Designing a nanobody against Equisetum arvense ferredoxin-2

An acidic protein surface poses a chemical problem: its carboxylates are well solvated, and a binder must make up for any water it displaces. This site on ferredoxin-2, an iron-sulfur electron carrier from Equisetum arvense, mixes such groups with lysines, small polar residues and nonpolar side chains.

The target sequence is: AYKVTLKTPDGDITFDVEPGERLIDIGSEKADLPLSCQAGACSTCLGKIVSGTVDQSEGSFLDDEQIEQGYVLTCIAIPESDVVIETHKEDEL

The starting nanobody sequence is: EVQLVESGGGLVQPGGSLTLSCAASGSTFRNYNMAWYRQAPGKKRELVAGIYSDGGPVYMDSVKGRFTISRDNAKNSVYLQMNSLRAEDTAVYYCAALRVSRKSTEYWGQGTLVTVSS

Backbone model:
């Protein structure tokens, strides 16, 4: 299992995610996270990766430059390591 | 590929201060998010602080207010200023570089030991 930490405006939450699982499926049970399309086609779930790696290949909203800046669509992100992600980042785009 | 070399570790008394440095070589440093991790004996490696390519810092709660992360893109370096050190800060500290992409990669330094002991 990978340890996921989401740094939210209301505090940090930490939980385990099994390889291949979307972090949002567990994270949304632990905190009130912004969600809309849940398919990587909008920016509602936008976060920014502090550390660790994710697979976000299912998403289409972010361009390559935004991804290289650290942005991630949490609704489709699958951790590939322990990760720390800041949430609630939609307003930065 | 990026190569990372940490320095600045040592023995320090509780309440003391220490500055860690990480020098990067290889690929363009300015494009990477940088981070400091630490690993205490018998424990899993944990994030301490990160700094985005644009300079924005992020701190884990255990170090917030005591540690400061910074970067100098002209020197291809990232720094960790550690103040008010405690015995629980004793660990090997690792510098990491993250290139975020659809196929993200991380690069790791060799580590530098920090011992906080009276």
């Amino acid at each position: 299992a990978y340890k996921v930490t989401l740094k939210t405006p209301d505090g940090d939450i930490t939980f385990d995610v099994e390889p291949g699982e979307r972090l949002i499926d567990i994270g949304s049970e632990k905190a009130d996270l912004p969600l809309s399309c849940q398919a990587g086609a909008c920016s509602t779930c936008l976060g920014k990766i502090v550390s660790g790696t994710v697979d976000q290949s299912e998403g289409s909203f972010l361009d390559d430059e935004q991804i290289e800046q650290g942005y991630v669509l949490t609704c489709i992100a699958i951790p590939e390591s322990d990760v720390v992600i800041e949430t609630h980042k939609e307003d930065e785009l | 590929e990026v190569q990372l070399v940490e320095s600045g570790g040592g023995l320090v008394q509780p309440g003391g201060s220490l500055t860690l440095s990480c020098a990067a070589s290889g690929s363009t440093f300015r494009n990477y998010n940088m981070a400091w991790y630490r690993q205490a004996p018998g424990k899993k490696r944990e994030l301490v602080a990160g700094i985005y390519s644009d300079g924005g810092p992020v701190y884990m709660d255990s170090v917030k207010g005591r540690f400061t992360i910074s970067r100098d893109n002209a020197k291809n370096s990232v720094y960790l200023q550690m103040n008010s050190l405690r015995a629980e800060d004793t660990a090997v500290y690792y510098c990491a570089a993250l290139r975020v992409s659809r196929k993200s990669t991380e690069y790791w330094g060799q580590g530098t030991l920090v011992t906080v002991s009276s």

All structures and binding outcomes here come from computation, not from measurement. Numbering runs sequentially along each chain and follows no antibody scheme. Target residues are always identified as such, and all others belong to the binder.

At the start, the framework and the CDR2 loop lie against the target's strands, around its V50, S51, V84 and E86. CDR3 reaches the target's loops and the helix bearing its D64, I67 and E68. Each candidate is made from the best design so far, called the parent, and compared with it.

1. What happens with N33L in CDR1 and S53I in CDR2? Predicted binding is improved, and this candidate becomes the parent. Like the asparagine before it, L33 only grazes target I49, Q69 and G70, now along with target E68. I53 brushes target E68 and Q69, where serine had no lasting contact, while D54 loses its salt bridge to target K48. Larger nonpolar side chains may cover this edge of the helix better, but neither replacement can be credited alone.

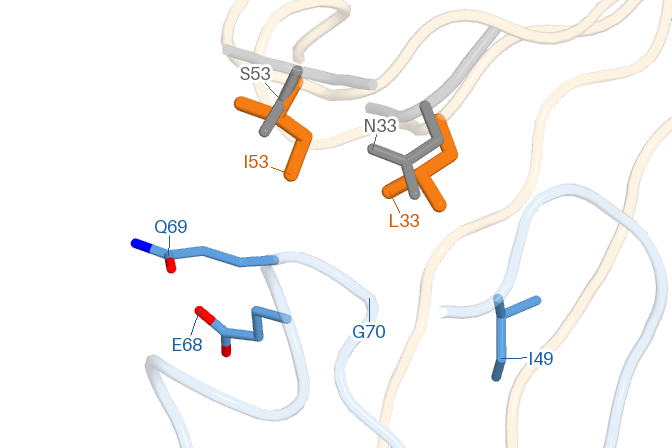
N33L and S53I beside target I49, E68, Q69 and G70, with old side chains gray, new ones orange and target residues blue. Here and below, any dashes link polar atoms that lie close in one sampled model; some don't hold up in repeat predictions, and the text doesn't count them.

2. How does K103I in CDR3 fare? Predicted binding is essentially unchanged, so the parent stays. Lysine rests against target E80 and forms a salt bridge with it, whereas isoleucine finds no regular partner. Elsewhere, M60 settles against target V84. The ion pair appears dispensable, perhaps because its attraction barely repays the cost of shedding water.

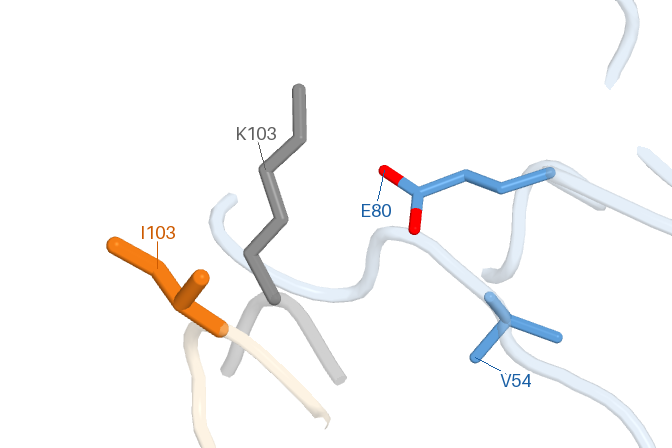
K103I, shown with target V54 and E80.

3. What does Y59Q do at the end of CDR2? It leaves predicted binding about the same and is not kept. The backbone hydrogen bond from Y59 to target K7 gives way to a faint contact, and V58 leaves target E86. New packing of M60, K103 and E106 against target V84, D55 and T53, respectively, may offset these losses.

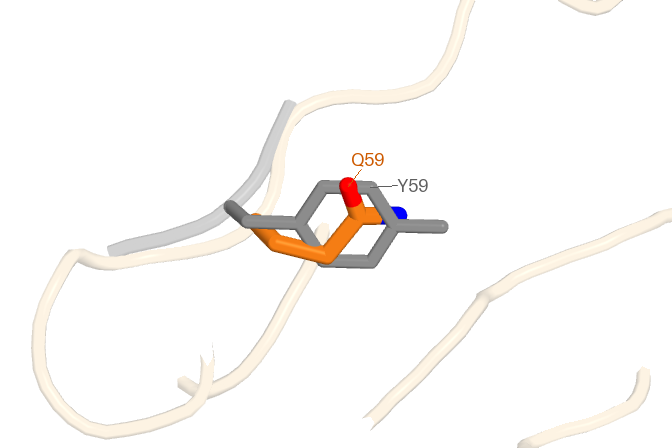
Y59Q, with no target residue near enough to be drawn.

4. What follows from V58Y in CDR2? Predicted binding is greatly reduced, and the parent is retained. Valine fits against target K7, V50 and E86. The tyrosine candidate cannot be placed on the target with confidence, so its contacts are unknown. A reasonable inference is that the aromatic ring is too large for a space that suits a short, branched side chain.

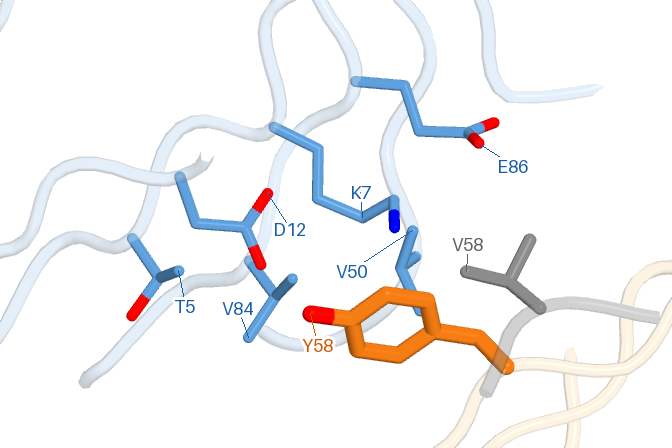
V58Y among target T5, K7, D12, V50, V84 and E86.

5. How do K103R and S104H act together in CDR3? They reduce predicted binding, and both are dropped. R103 loses the lysine's contacts with target E80. H104 keeps the serine's packing against target T53 and adds hydrogen bonds to target E80 and the backbone of target V54. D54 and D61 gain salt bridges to target K48 and K7, while R102 loses its bridge to target D64. These mixed changes do not clearly explain the decline, but they show that new polar contacts need not help.

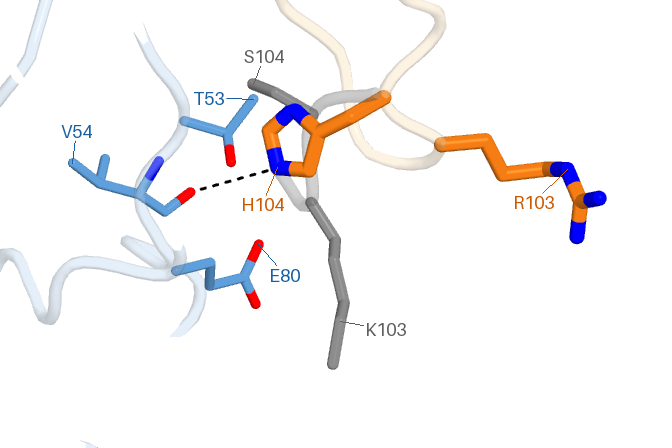
K103R and S104H with target T53, V54 and E80.

6. What is the effect of E106M in CDR3? Predicted binding is improved, and methionine is carried forward. Glutamate lightly touches target G52, T53 and S81, and methionine sits just as lightly by target S51, G52 and T53. M60 also gains packing against target V84. With so little change in local contact, the benefit may come from removing a negative charge near an acidic protein.

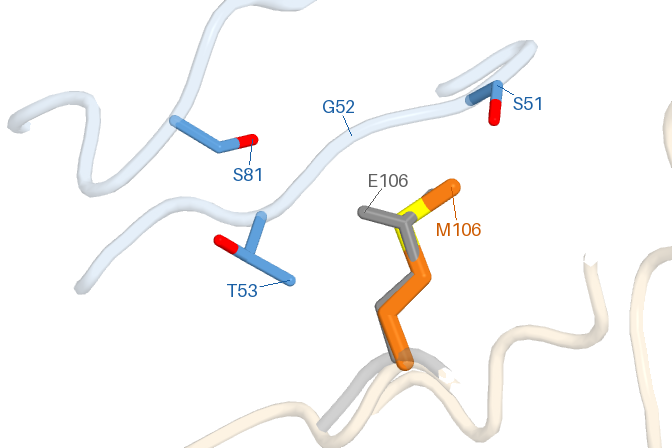
E106M near target S51, G52, T53 and S81.

7. What if I53S and M106E restore the starting residues at these positions? Predicted binding is sharply reduced, so I53 and M106 stay. S53 grazes target Q69 but no longer target E68, and E106 has no persistent contact. Farther away, Y37 loses its packing against target S51, V100 leaves target G70, and K44 loses a salt bridge to target D82. The returning glutamate probably accounts for part of the loss, and the size of the drop suggests that position 53 matters too.

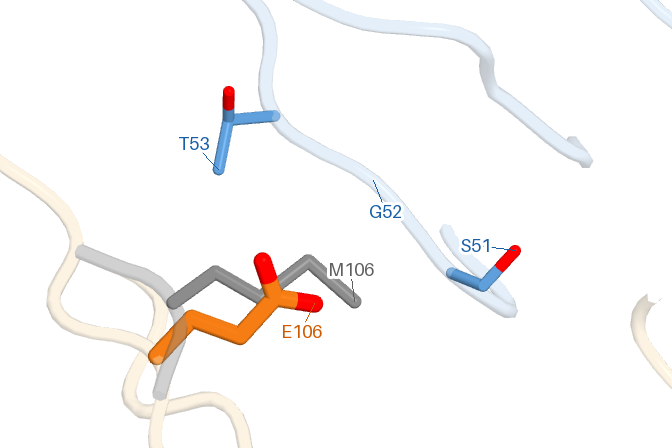
M106E alongside target S51, G52 and T53.

8. How does the design respond to V100A in CDR3? Predicted binding is slightly improved, making this candidate the parent. Valine lies against target I67 and G70, whereas alanine meets target E68. Meanwhile, L33 comes to rest on target G70 and M106 on target G52. The smaller side chain may let neighboring parts of the binder settle closer.

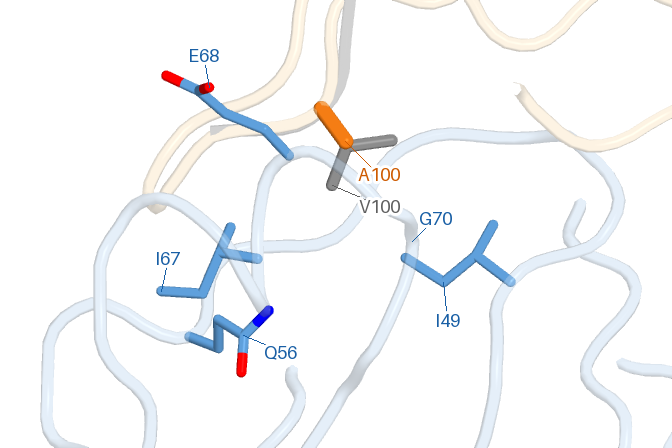
V100A with target I49, Q56, I67, E68 and G70.

9. What does K103R do by itself? Predicted binding is effectively unchanged, and lysine remains. In this parent K103 packs against target D55 and forms a salt bridge with it, and arginine does both as well, although K44 loses its bridge to target D82. This points to S104H as the likelier cause of the decline in candidate 5, with the caution that the parents differ.

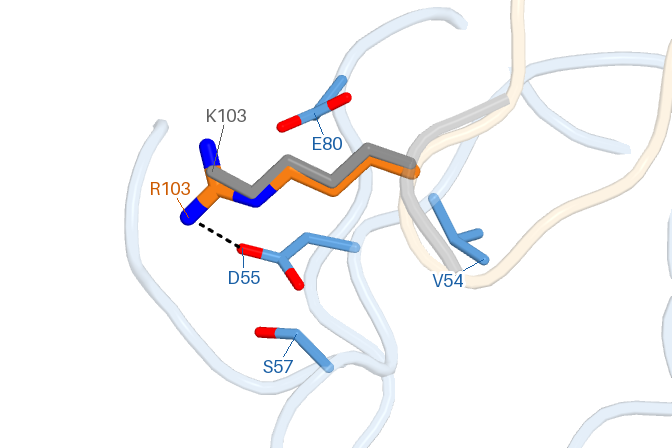
K103R near target V54, D55, S57 and E80.

10. Does I53L in CDR2 make a difference? Predicted binding stays about level, and the parent keeps isoleucine. Leucine turns a light touch on target E68 and Q69 into firmer packing against the latter, but L33 loses its hold on target G70. The two similarly sized aliphatic side chains seem to serve about equally well.

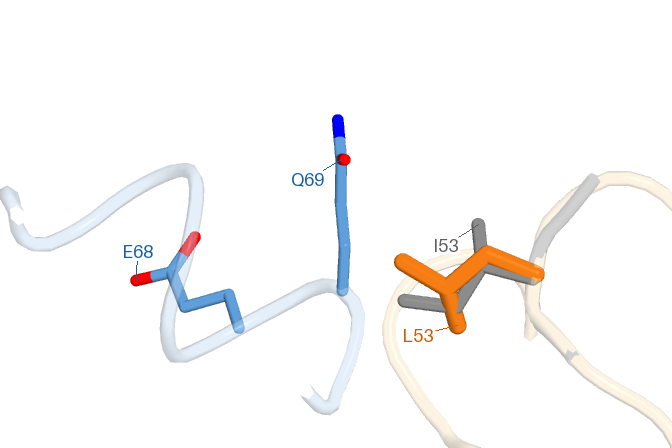
I53L beside target E68 and Q69.

11. What comes of M106R in CDR3? There is no appreciable change in predicted binding, so M106 stays. Arginine exchanges methionine's packing against target G52 and T53 for a hydrogen bond to target S81. A neutral and a positive side chain thus perform alike, supporting the idea that the earlier gain comes mainly from removing glutamate.

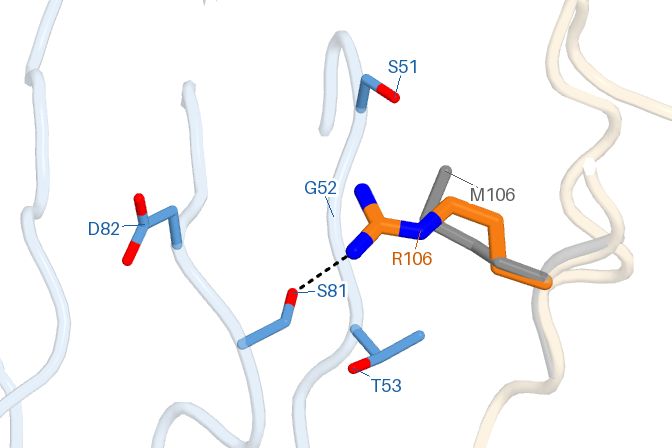
M106R with target S51, G52, T53, S81 and D82.

12. How does Y52K in CDR2 compare with the parent? Predicted binding is reduced, and the replacement is discarded. Tyrosine spreads across target K48, I49, V50 and E86 and donates a hydrogen bond to that glutamate. Lysine forms a salt bridge with the same glutamate, but packs only against target K48 and brings its charge close to target K89. Nearby, L47 and V58 lose packing against target V50 and E86, respectively. The ion pair apparently cannot replace a broad ring in a patch of mixed charge.

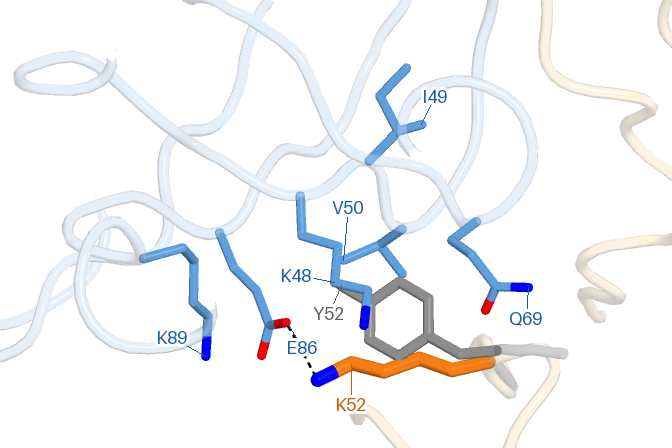
Y52K among target K48, I49, V50, E86 and K89.

13. Where does R99A in CDR3 leave the design? Predicted binding is about unchanged, and the parent stands. Alanine gives up the salt bridge to target E68 and makes no lasting contact of its own. R102 also loses hydrogen bonds to the backbone of target Q56 and G59, while L33 gains packing against target Q69. As at position 103, the salt bridge seems to bring little net benefit.

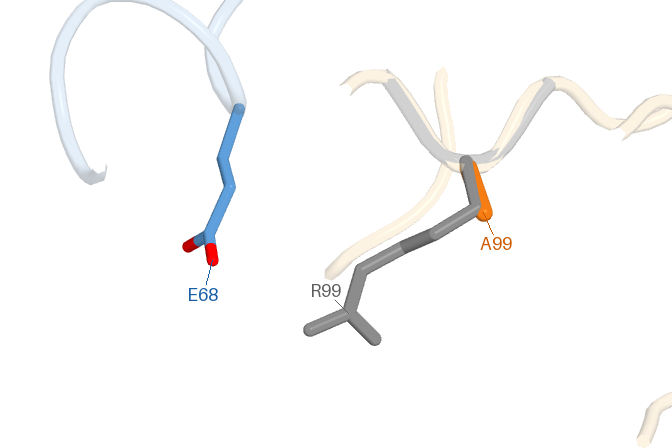
R99A and target E68.

14. What results from R102W in CDR3? The candidate roughly matches the parent in predicted binding and is not adopted. Arginine packs against target S57 and I67, hydrogen-bonds to the backbone of target G59 and L62, and pairs with target D64. Tryptophan keeps the main-chain hydrogen bond to target Q56, lies along target Q56, S57, G59, L62 and I67, and hydrogen-bonds to target D64. Wider packing may compensate for the lost polar interactions, which include the bridge from R99 to target E68.

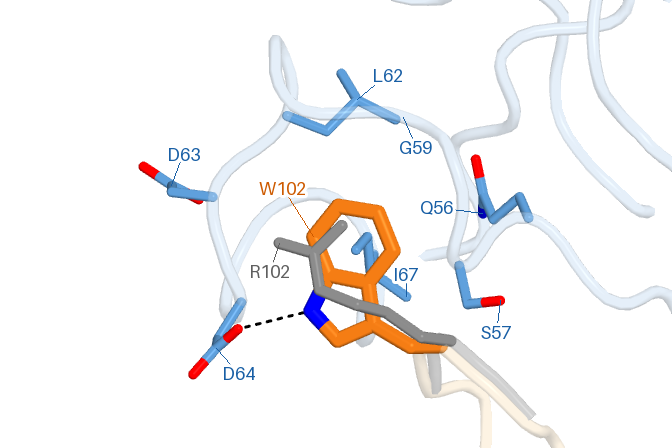
R102W with target Q56, S57, G59, L62, D64 and I67.

15. What does A100Y bring to CDR3? Predicted binding is reduced, so alanine is kept. Where alanine meets only target E68, tyrosine also reaches target I49, I67 and G70 and hydrogen-bonds to the backbone of target G52. However, L33 leaves target G70, Y52 leaves target I49, and R99 loses its salt bridge. The ring seems to take over surface that its neighbors already use, consistent with the slight preference for alanine over valine.

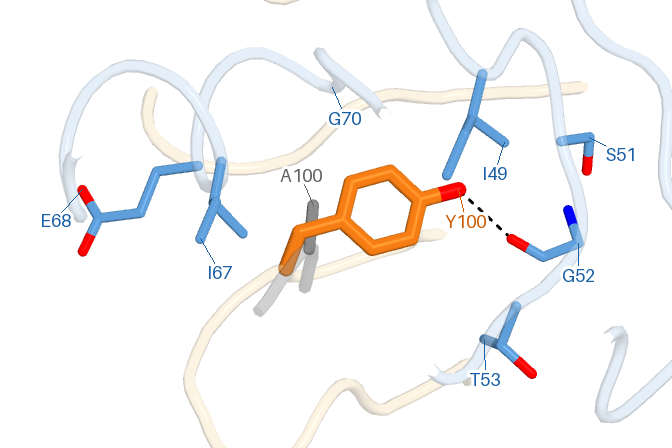
A100Y among target I49, G52, I67, E68 and G70.

16. How does R102L in CDR3 turn out? Predicted binding is much the same, and arginine remains. Leucine rests against target Q56 and I67 without any of arginine's hydrogen bonds or its salt bridge, and K103 loses contact with target D55. Arginine, tryptophan and leucine all pack against target I67, so that shared contact may matter more than charge.

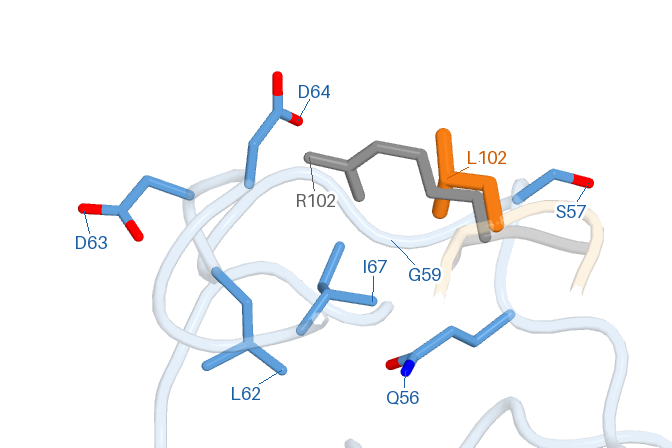
R102L near target Q56, S57, L62, D64 and I67.

17. What happens when A35T in CDR1 accompanies I53Y in CDR2? Predicted binding is greatly reduced, and neither is kept. T35 skims target V50 as well as target S51, which alanine already brushes. Y53 replaces isoleucine's light contacts with packing and a hydrogen bond to target Q69. L33 shifts from target G70 to target I49 and V50, while Y37 loses packing against target S51 and K44 loses its bridge to target D82. Added bulk may unseat the framework, but either replacement or both could be responsible.

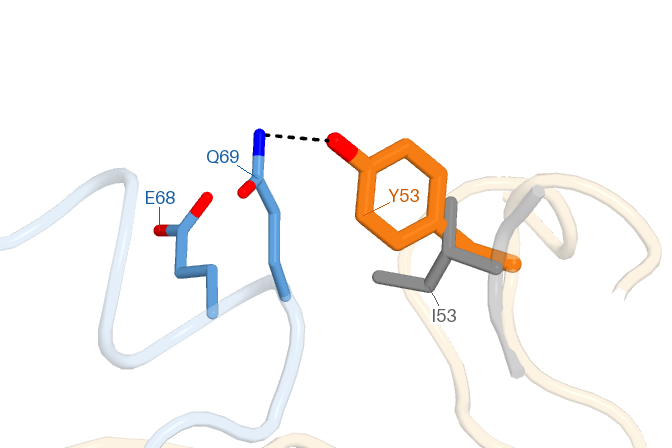
I53Y next to target E68 and Q69.

The best design overall is candidate 8, which carries N33L, S53I, V100A and E106M. Its predicted binding is greatly improved over the start, and its interface is modelled with confidence.

Its sequence is: EVQLVESGGGLVQPGGSLTLSCAASGSTFRNYLMAWYRQAPGKKRELVAGIYIDGGPVYMDSVKGRFTISRDNAKNSVYLQMNSLRAEDTAVYYCAALRASRKSTMYWGQGTLVTVSS

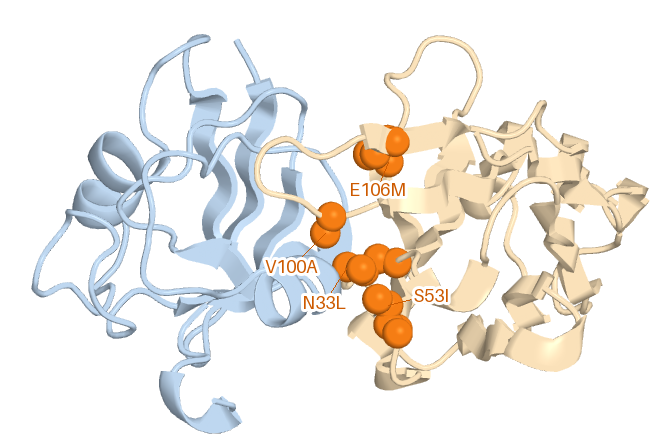
The final complex, with the target pale blue, the binder pale orange and the side chains that differ from the start as orange spheres.

Against this target's strands, the predictions favor close, well-sized packing. Aromatic Y52 covers target K48, I49, V50 and E86, with compact V58 beside it. Y37, L47 and M60 extend this surface over target S51 and V84, and K44 pairs with target D82, although no candidate tests these framework positions directly.

Around that center, the predictions favor the aliphatic pair L33 and I53, with leucine also acceptable at 53, a small residue at 100, and methionine or arginine at 106. Position 102 accepts varied side chains that reach target I67. Despite the target's acidity, the salt bridges from 99, 102 and 103 can each be given up at little predicted cost, though their joint replacement is untested.

The predictions disfavor glutamate at 106, lysine at 52, tyrosine at 58 or 100, and the combinations K103R with S104H and A35T with I53Y. Overall, they favor preserving the fit across the strands over adding a hydrogen bond or ion pair that disturbs it.